# Editing a minibinder against a PC4 domain protein

The target was a transcriptional coactivator p15 (PC4) C-terminal domain-containing protein from Bacillaceae.

Target sequence: MKRLIWNSDNGKYRVLVRHFEGDPGPLVDYWKLKPNGKKQSIRYKDLPNYVLEQIEIMKSQIMFK

Starting minibinder: HNIDDIKIIQEYDPDDEGSLEITLSEAKKVLRKVLKKNPDISISPSLKVYIKKNIYDDGKIFYNLYIYDIGSGRYRFIEYAPKED

Folding the sequences together gives this model.
């Protein structure tokens, strides 16, 4: 299993991308980060565009060497 | 053609305040609804589904599904929100 993790520069979002061997594509997890340091589920459609762009970059990165 | 032939992986993250446990029975019900709305996804034993149940900080429930067809190499990400209210 390969993984990439990213935290936004403003400290508000986290993205985790995983790829399990044999799967044709990656798994993507994303969270809003609370001021208390805990993560909270958030809808994909509520993510800012810069997070959506980062997700696509990481999906491409994990599928290539 | 049977949903019971699909490999379903129920994901739960105890460190995520919005992650909820989901039973296999609930996962199948949600998957049936999602597949009905997406008829271009054919039910087959080559399907593998990761499913997460989530709750927003406003108390609303949604599901994230990654539907992989291992035979064709195609995959879909679907965020499903049940009827609100």
């Amino acid at each position: 299993m390969k993984r990439l993790i990213w935290n936004s520069d403003n400290g508000k979002y986290r993205v985790l991308v995983r790829h399990f061997e044999g799967d044709p594509g990656p798994l993507v997890d994303y969270w809003k980060l609370k001021p208390n340091g805990k993560k909270q589920s958030i809808r994909y459609k509520d993510l800012p565009n810069y997070v959506l762009e980062q997700i696509e970059i990481m999906k491409s990165q994990i599928m290539f060497k | 053609h049977n949903i019971d032939d699909i490999k379903i992986i129920q994901e739960y993250d105890p460190d995520d305040e919005g992650s909820l446990e989901i039973t296999l029975s609930e996962a199948k019900k949600v998957l049936r609804k999602v597949l009905k709305k997406n008829p271009d996804i054919s039910i087959s034993p080559s399907l593998k589904v990761y499913i997460k149940k989530n709750i927003y900080d406003d108390g609303k429930i949604f599901y994230n599904l990654y539907i992989y067809d291992i035979g064709s190499g195609r995959y879909r990400f679907i965020e499903y929100a049940p009827k609100e209210d």

Every structure and binding outcome here was computed, and none was measured.

## The binder's loop and central strands

The first variant, Asp16 to Leu with Gly18 to Gln, was predicted to perform on par with the starting design. In this binder loop, leucine kept the packing against target Trp31 but gave up the aspartate's hydrogen bonds to Trp31 and Ser41. Gln18 bonded to the target's Ser41 backbone, perhaps compensating. The starting design remained the parent, the best design so far and the base for further edits.

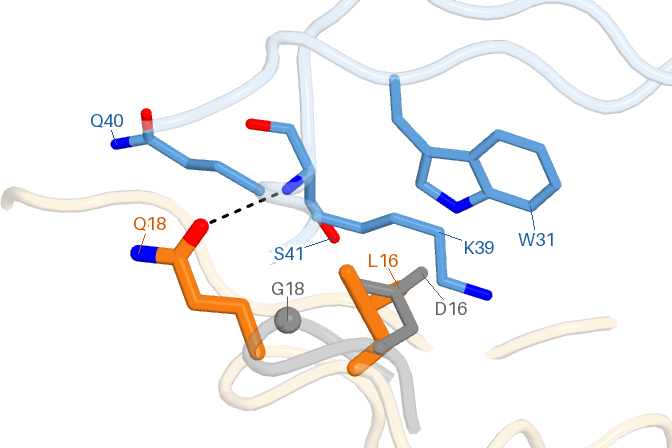
Asp16 to Leu and Gly18 to Gln, with old side chains in gray, new ones in orange, and target Trp31, Lys39, Gln40 and Ser41 in blue. In every panel, a dashed line is a polar contact in that particular model; a bond that most other predictions lack is treated as absent in the text.

With Asp13 to Glu and Lys48 to Glu, predicted engagement of the target waned sharply. Loop position 13 lost its salt bridge to target Lys39 despite keeping its charge. On the binder's second strand, Glu48 replaced a salt bridge to target Asp23 with a probably repulsive pairing of acids. Both edits were dropped.

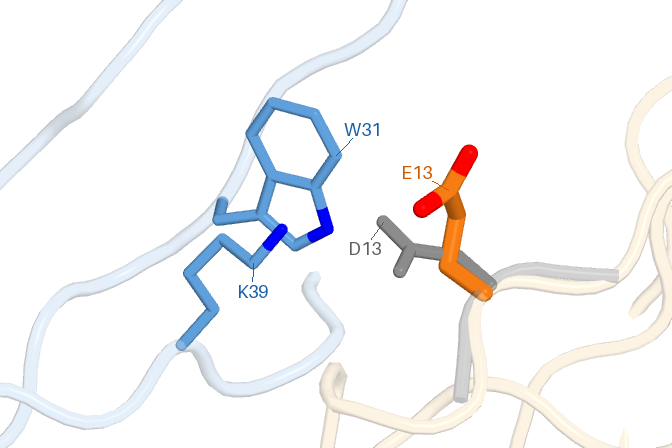
Asp13 to Glu, near target Trp31 and Lys39.

Ile70 to Glu and Phe77 to Leu were modelled together, and appeared to impair binding severely. In the parent, Ile70 only grazed target Gly22, while Phe77, on the fourth strand, lay against target Tyr30 and Tyr44. The variant could not be placed reliably on the target, so no new contacts explain the result. It was discarded.

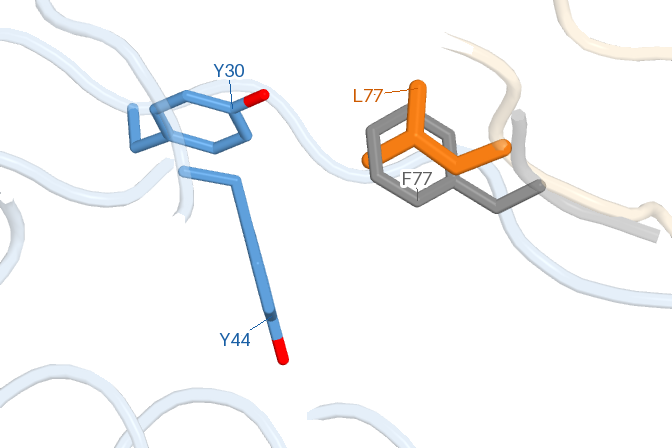
Phe77 to Leu, with target Tyr30 and Tyr44.

According to the structural model, Tyr50 to Arg with Asn54 to Gln greatly increased binding. Both sit on the second strand. Arginine turned a hydrogen bond with target Asp23 into a salt bridge, and its long side chain rested on target Phe20 and Leu27. Gln54 lost the asparagine's hydrogen bond to target Ser41. A charged tip on a nonpolar stem plausibly suited that mixed patch, though neither edit was tested alone. This variant became the parent.

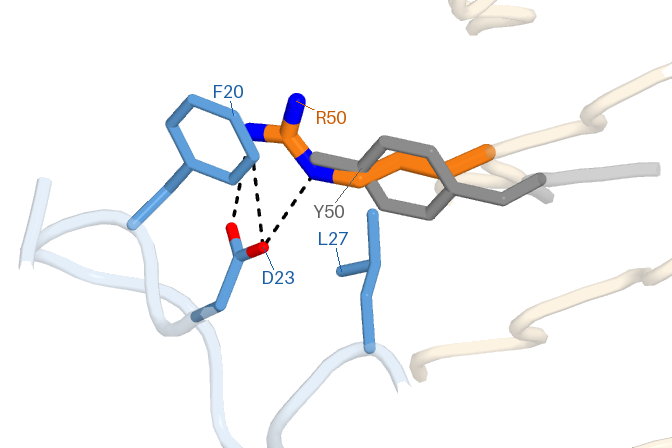
Tyr50 to Arg, beside target Phe20, Asp23 and Leu27.

Lys48 to Trp, Asp58 to Gly and Ala81 to Val made the binder much worse at holding the target, according to the prediction. Trp48 could not replace the salt bridge to target Asp23, and Gly58 lost a hydrogen bond to target Ser41, although Val81 gained packing against target Arg43. The parent stayed, with a second hint that the charge on Lys48 mattered.

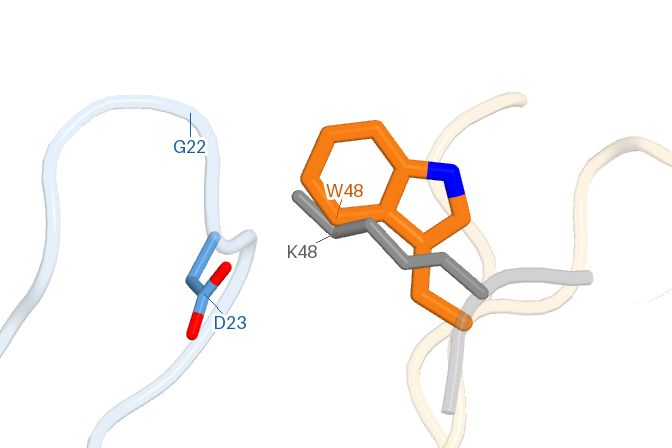
Lys48 to Trp, near target Gly22 and Asp23.

Taking on Asn64 to Gly and Ala81 to Val was expected to impair engagement badly. Asn64 had only brushed target Val28, Asp29 and Tyr30, and glycine made no lasting contact; position 81 stayed at the fringe of target Arg43. These contacts explain little, though glycine may have destabilized the third strand. Neither edit was kept.

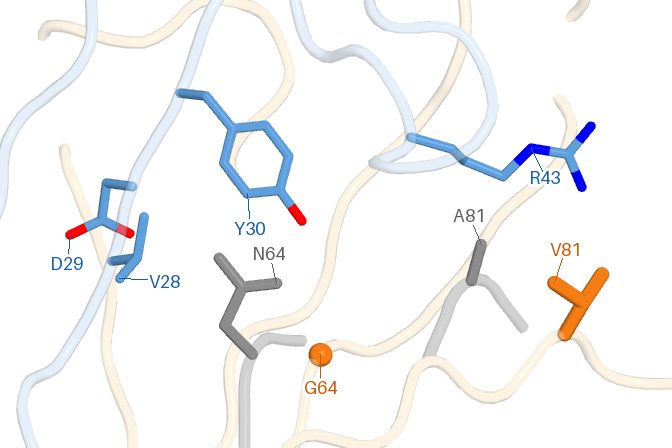
Asn64 to Gly and Ala81 to Val, with target Val28, Asp29, Tyr30 and Arg43.

The variant with Gln54 to Leu and Lys60 to Thr performed about as well as the parent in the model. Position 54 made only glancing contact either way, and Thr60 gave up the lysine's packing against target Ser41. Binder Ile55 gained a backbone hydrogen bond to that serine, possibly offsetting the loss. The parent was retained.

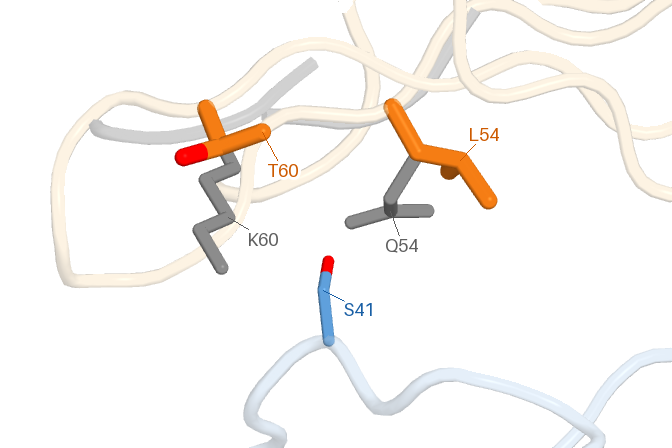
Gln54 to Leu and Lys60 to Thr near target Ser41, with the old binder laid onto the new pose.

## Aromatic side chains across the sheet

Computed engagement fell steeply with Glu11 to Tyr and Phe77 to Leu. On the first strand, Tyr11 traded a salt bridge with target Arg18 for a hydrogen bond and packing. Leu77 hardly reached the target, whereas phenylalanine had packed against its Tyr30 and Tyr44. Both variants carrying Leu77 were thus rejected, suggesting that this patch favored the larger ring.

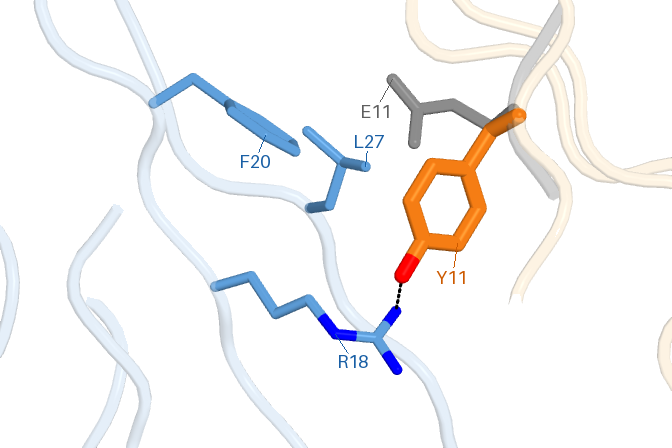
Glu11 to Tyr, beside target Arg18, Phe20 and Leu27.

Modelling Asp16 to Asn with Tyr68 to Trp pointed to much weaker binding. Asn16 lost the salt bridge that Asp16 made to target Lys39 in this parent, but bonded to target Ser41. On the third strand, Trp68 lay against target Pro24 and Leu27 without the tyrosine's hydrogen bond to the Gly25 backbone. Either change could have been responsible, and both were dropped.

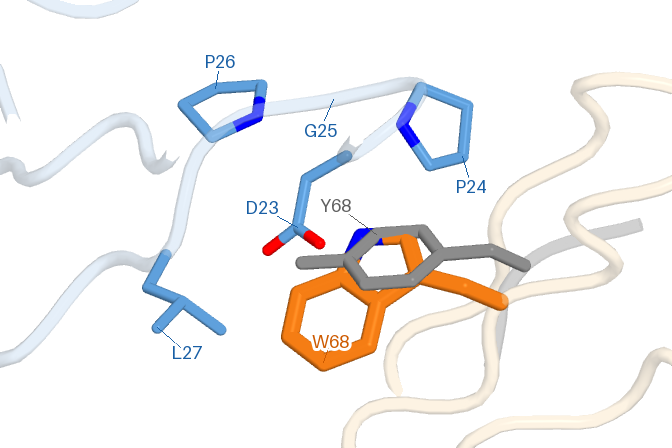
Tyr68 to Trp, along the target stretch from Asp23 to Leu27.

In the structural model, Asp16 to Ala with Tyr56 to Asp increased binding. Ala16 simply packed against target Lys39, whose salt bridge passed to binder Asp13, while binder Glu17 paired with target Lys34. Asp56 gave up the tyrosine's packing against target Trp31, Gln40 and Ser41, and sat loosely near Arg43. An acid may have suited that positive neighborhood, but the edits were not separated. Both entered the parent.

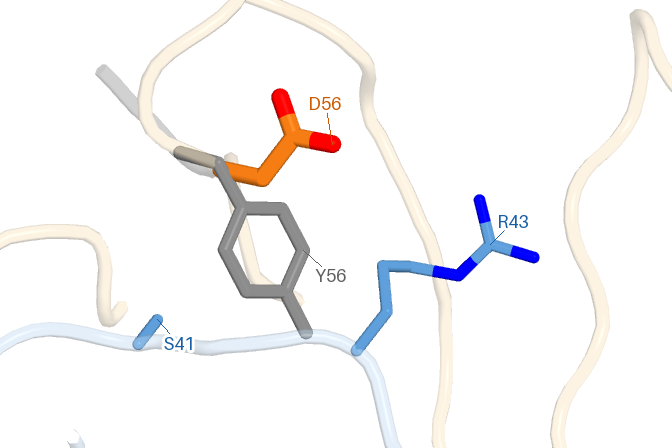
Tyr56 to Asp near target Ser41 and Arg43, with the old binder laid onto the new pose.

## Loops facing the target's basic residues

According to the prediction, Ala16 to Val, Asp57 to Glu and Glu84 to Gln left the binder no better or worse at holding the target. Val16 added packing against target Trp31, Glu57 preserved the salt bridge to target Lys32, and Gln84 lost the one to target Arg43. These changes may have been minor or have cancelled out. The parent stood.

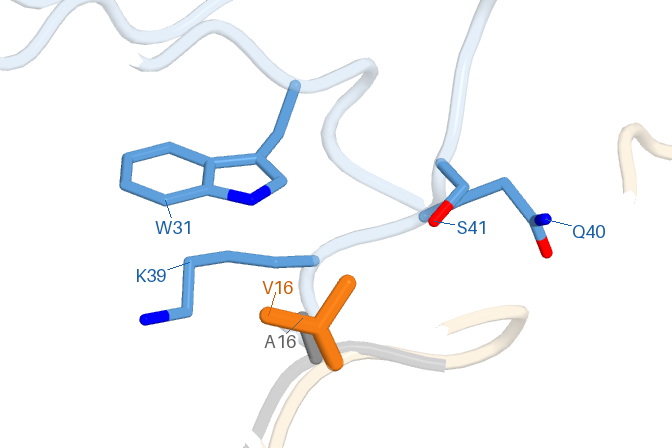
Ala16 to Val, with target Trp31 and Lys39.

With Ala16 to Gly, Asp56 to Gly and Glu84 to Phe, engagement was expected to be preserved. The glycines only skimmed the target around Lys39, Gln40 and Ser41, and Phe84 found no stable partner. The salt bridge from Glu84 to target Arg43 again looked dispensable. None of these edits was carried forward.

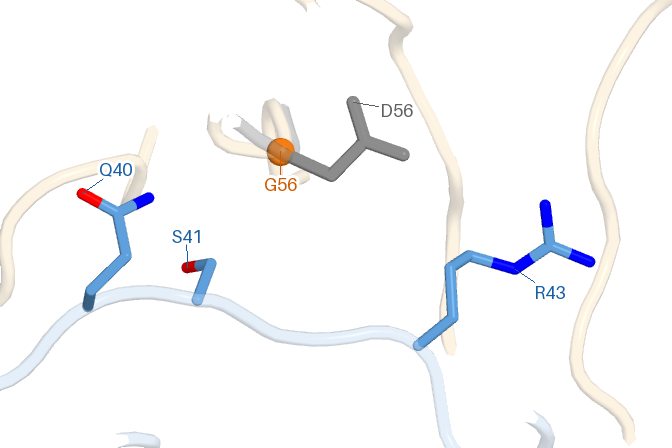
Asp56 to Gly, near target Gln40, Ser41 and Arg43.

The variant combining Ala16 to Tyr and Gly73 to Trp roughly matched the parent in predicted binding. Tyr16 extended its packing from target Lys39 to Trp31 and Ser41, and Trp73 covered target Gly22, Asp23 and Pro24. The added contact brought no clear benefit, perhaps because binder Asp13 lost its salt bridge to Lys39. The parent was unchanged.

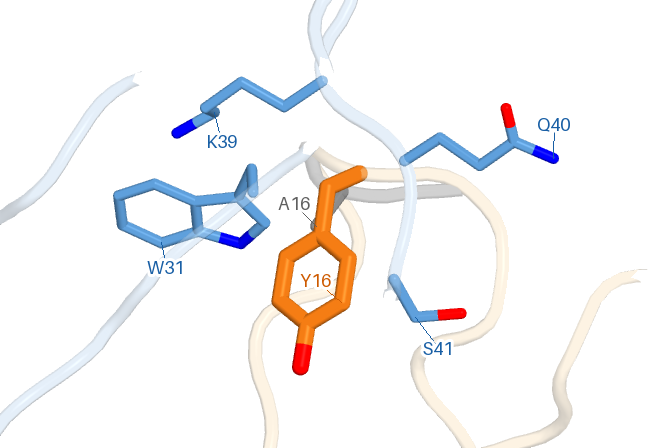
Ala16 to Tyr, beside target Trp31, Lys39, Gln40 and Ser41.

## Around target Lys34 and Pro24

Glu17 to Tyr, Tyr68 to Leu and Arg74 to Leu, modelled together, appeared to enhance binding. Tyr17 lost the salt bridge to target Lys34 but kept the packing against Lys34, Lys38 and Gln40, along with backbone hydrogen bonds to Lys39 and Ser41. Leu68 settled against target Asp23 and Pro24, giving up a bond to the Pro26 backbone, and position 74 remained peripheral. Elsewhere, binder Glu11 regained its salt bridge to target Arg18, while Arg50 lost its own to target Asp23. No single contact explained the gain, and all three edits joined the parent.

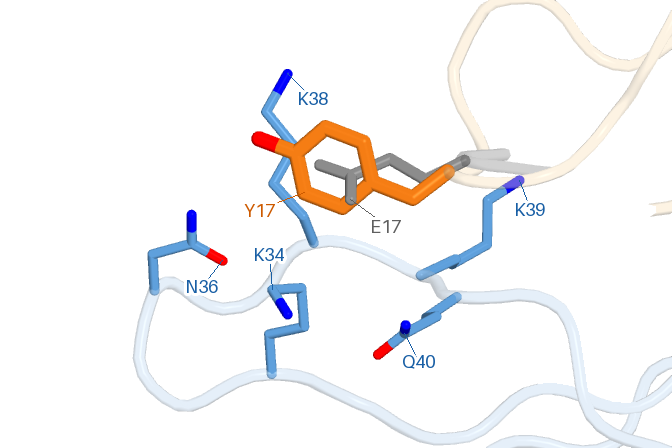
Glu17 to Tyr, among target Lys34, Lys38, Lys39 and Gln40.

According to the model, Tyr17 to Glu with Ala81 to Asp left binding essentially unaffected. Glu17 recovered its salt bridge to target Lys34 and kept the backbone pairing. Asp81 bridged to target Arg43 as binder Glu79 and Glu84 let go of it. The parent stayed, and the result hinted that Tyr17 was not essential to the preceding gain, unless Asp81 masked its loss.

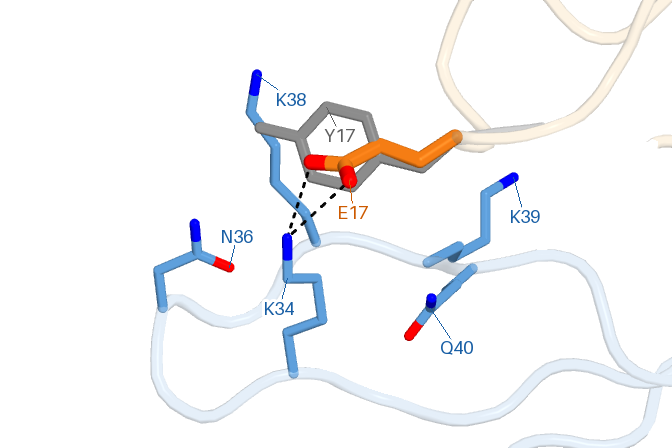
Tyr17 to Glu, among target Lys34, Lys38, Lys39 and Gln40.

Lys52 to Gln with Leu68 to Trp was predicted to make the binder far worse at holding the target. Gln52 reduced a salt bridge with target Asp29 to a hydrogen bond. Trp68 added contact with target Leu27, but nearby binder Tyr66 lost its packing against target Val28. Lost charge, excess bulk or both may have been responsible, and the edits were discarded.

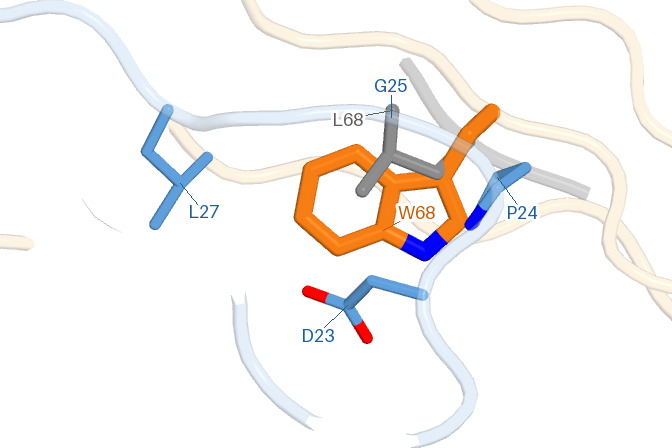
Leu68 to Trp, beside target Asp23, Pro24, Gly25 and Leu27.

## The whole interface

The best design carried Asp16 to Ala, Glu17 to Tyr, Tyr50 to Arg, Asn54 to Gln, Tyr56 to Asp, Tyr68 to Leu and Arg74 to Leu. Its predicted binding was far better than the starting design's, with a confidently modelled interface.

Final sequence: HNIDDIKIIQEYDPDAYGSLEITLSEAKKVLRKVLKKNPDISISPSLKVRIKKQIDDDGKIFYNLYILDIGSGLYRFIEYAPKED

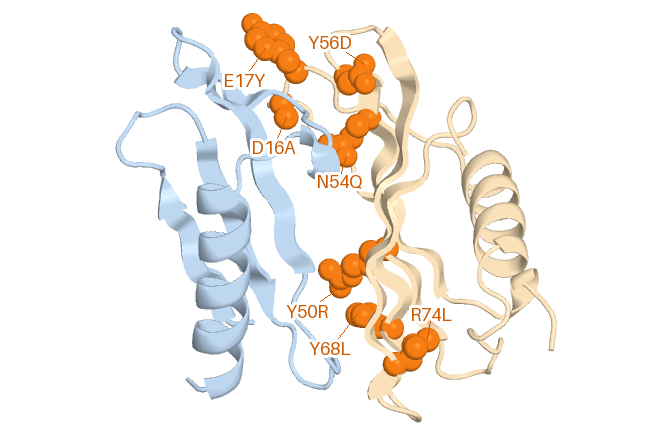
The final complex, with the target in pale blue, the binder in pale orange and side chains that differ from the start as orange spheres.

Because edits always came in groups, lessons about single positions are inferences. The predictions favor matched charges: binder Lys48 and Lys52 opposite target Asp23 and Asp29, and acids at binder positions 11, 13 and 57 opposite target Arg18, Lys39 and Lys32. They also favor a packed sheet, with binder Arg50 and Tyr66 against target Leu27, Leu68 and Tyr75 against target Pro24, and Phe77 against target Tyr44.

Binder position 17 can hold glutamate or tyrosine while pairing with the target's backbone, and position 16 accepts a range of sizes, with alanine sufficient. Acids at 56 and 79 complement target Arg43, though adding another nearby brought no gain. The predictions argue against removing the positive charge at 48 or 52, and against glycine at 64, tryptophan at 68 and leucine at 77.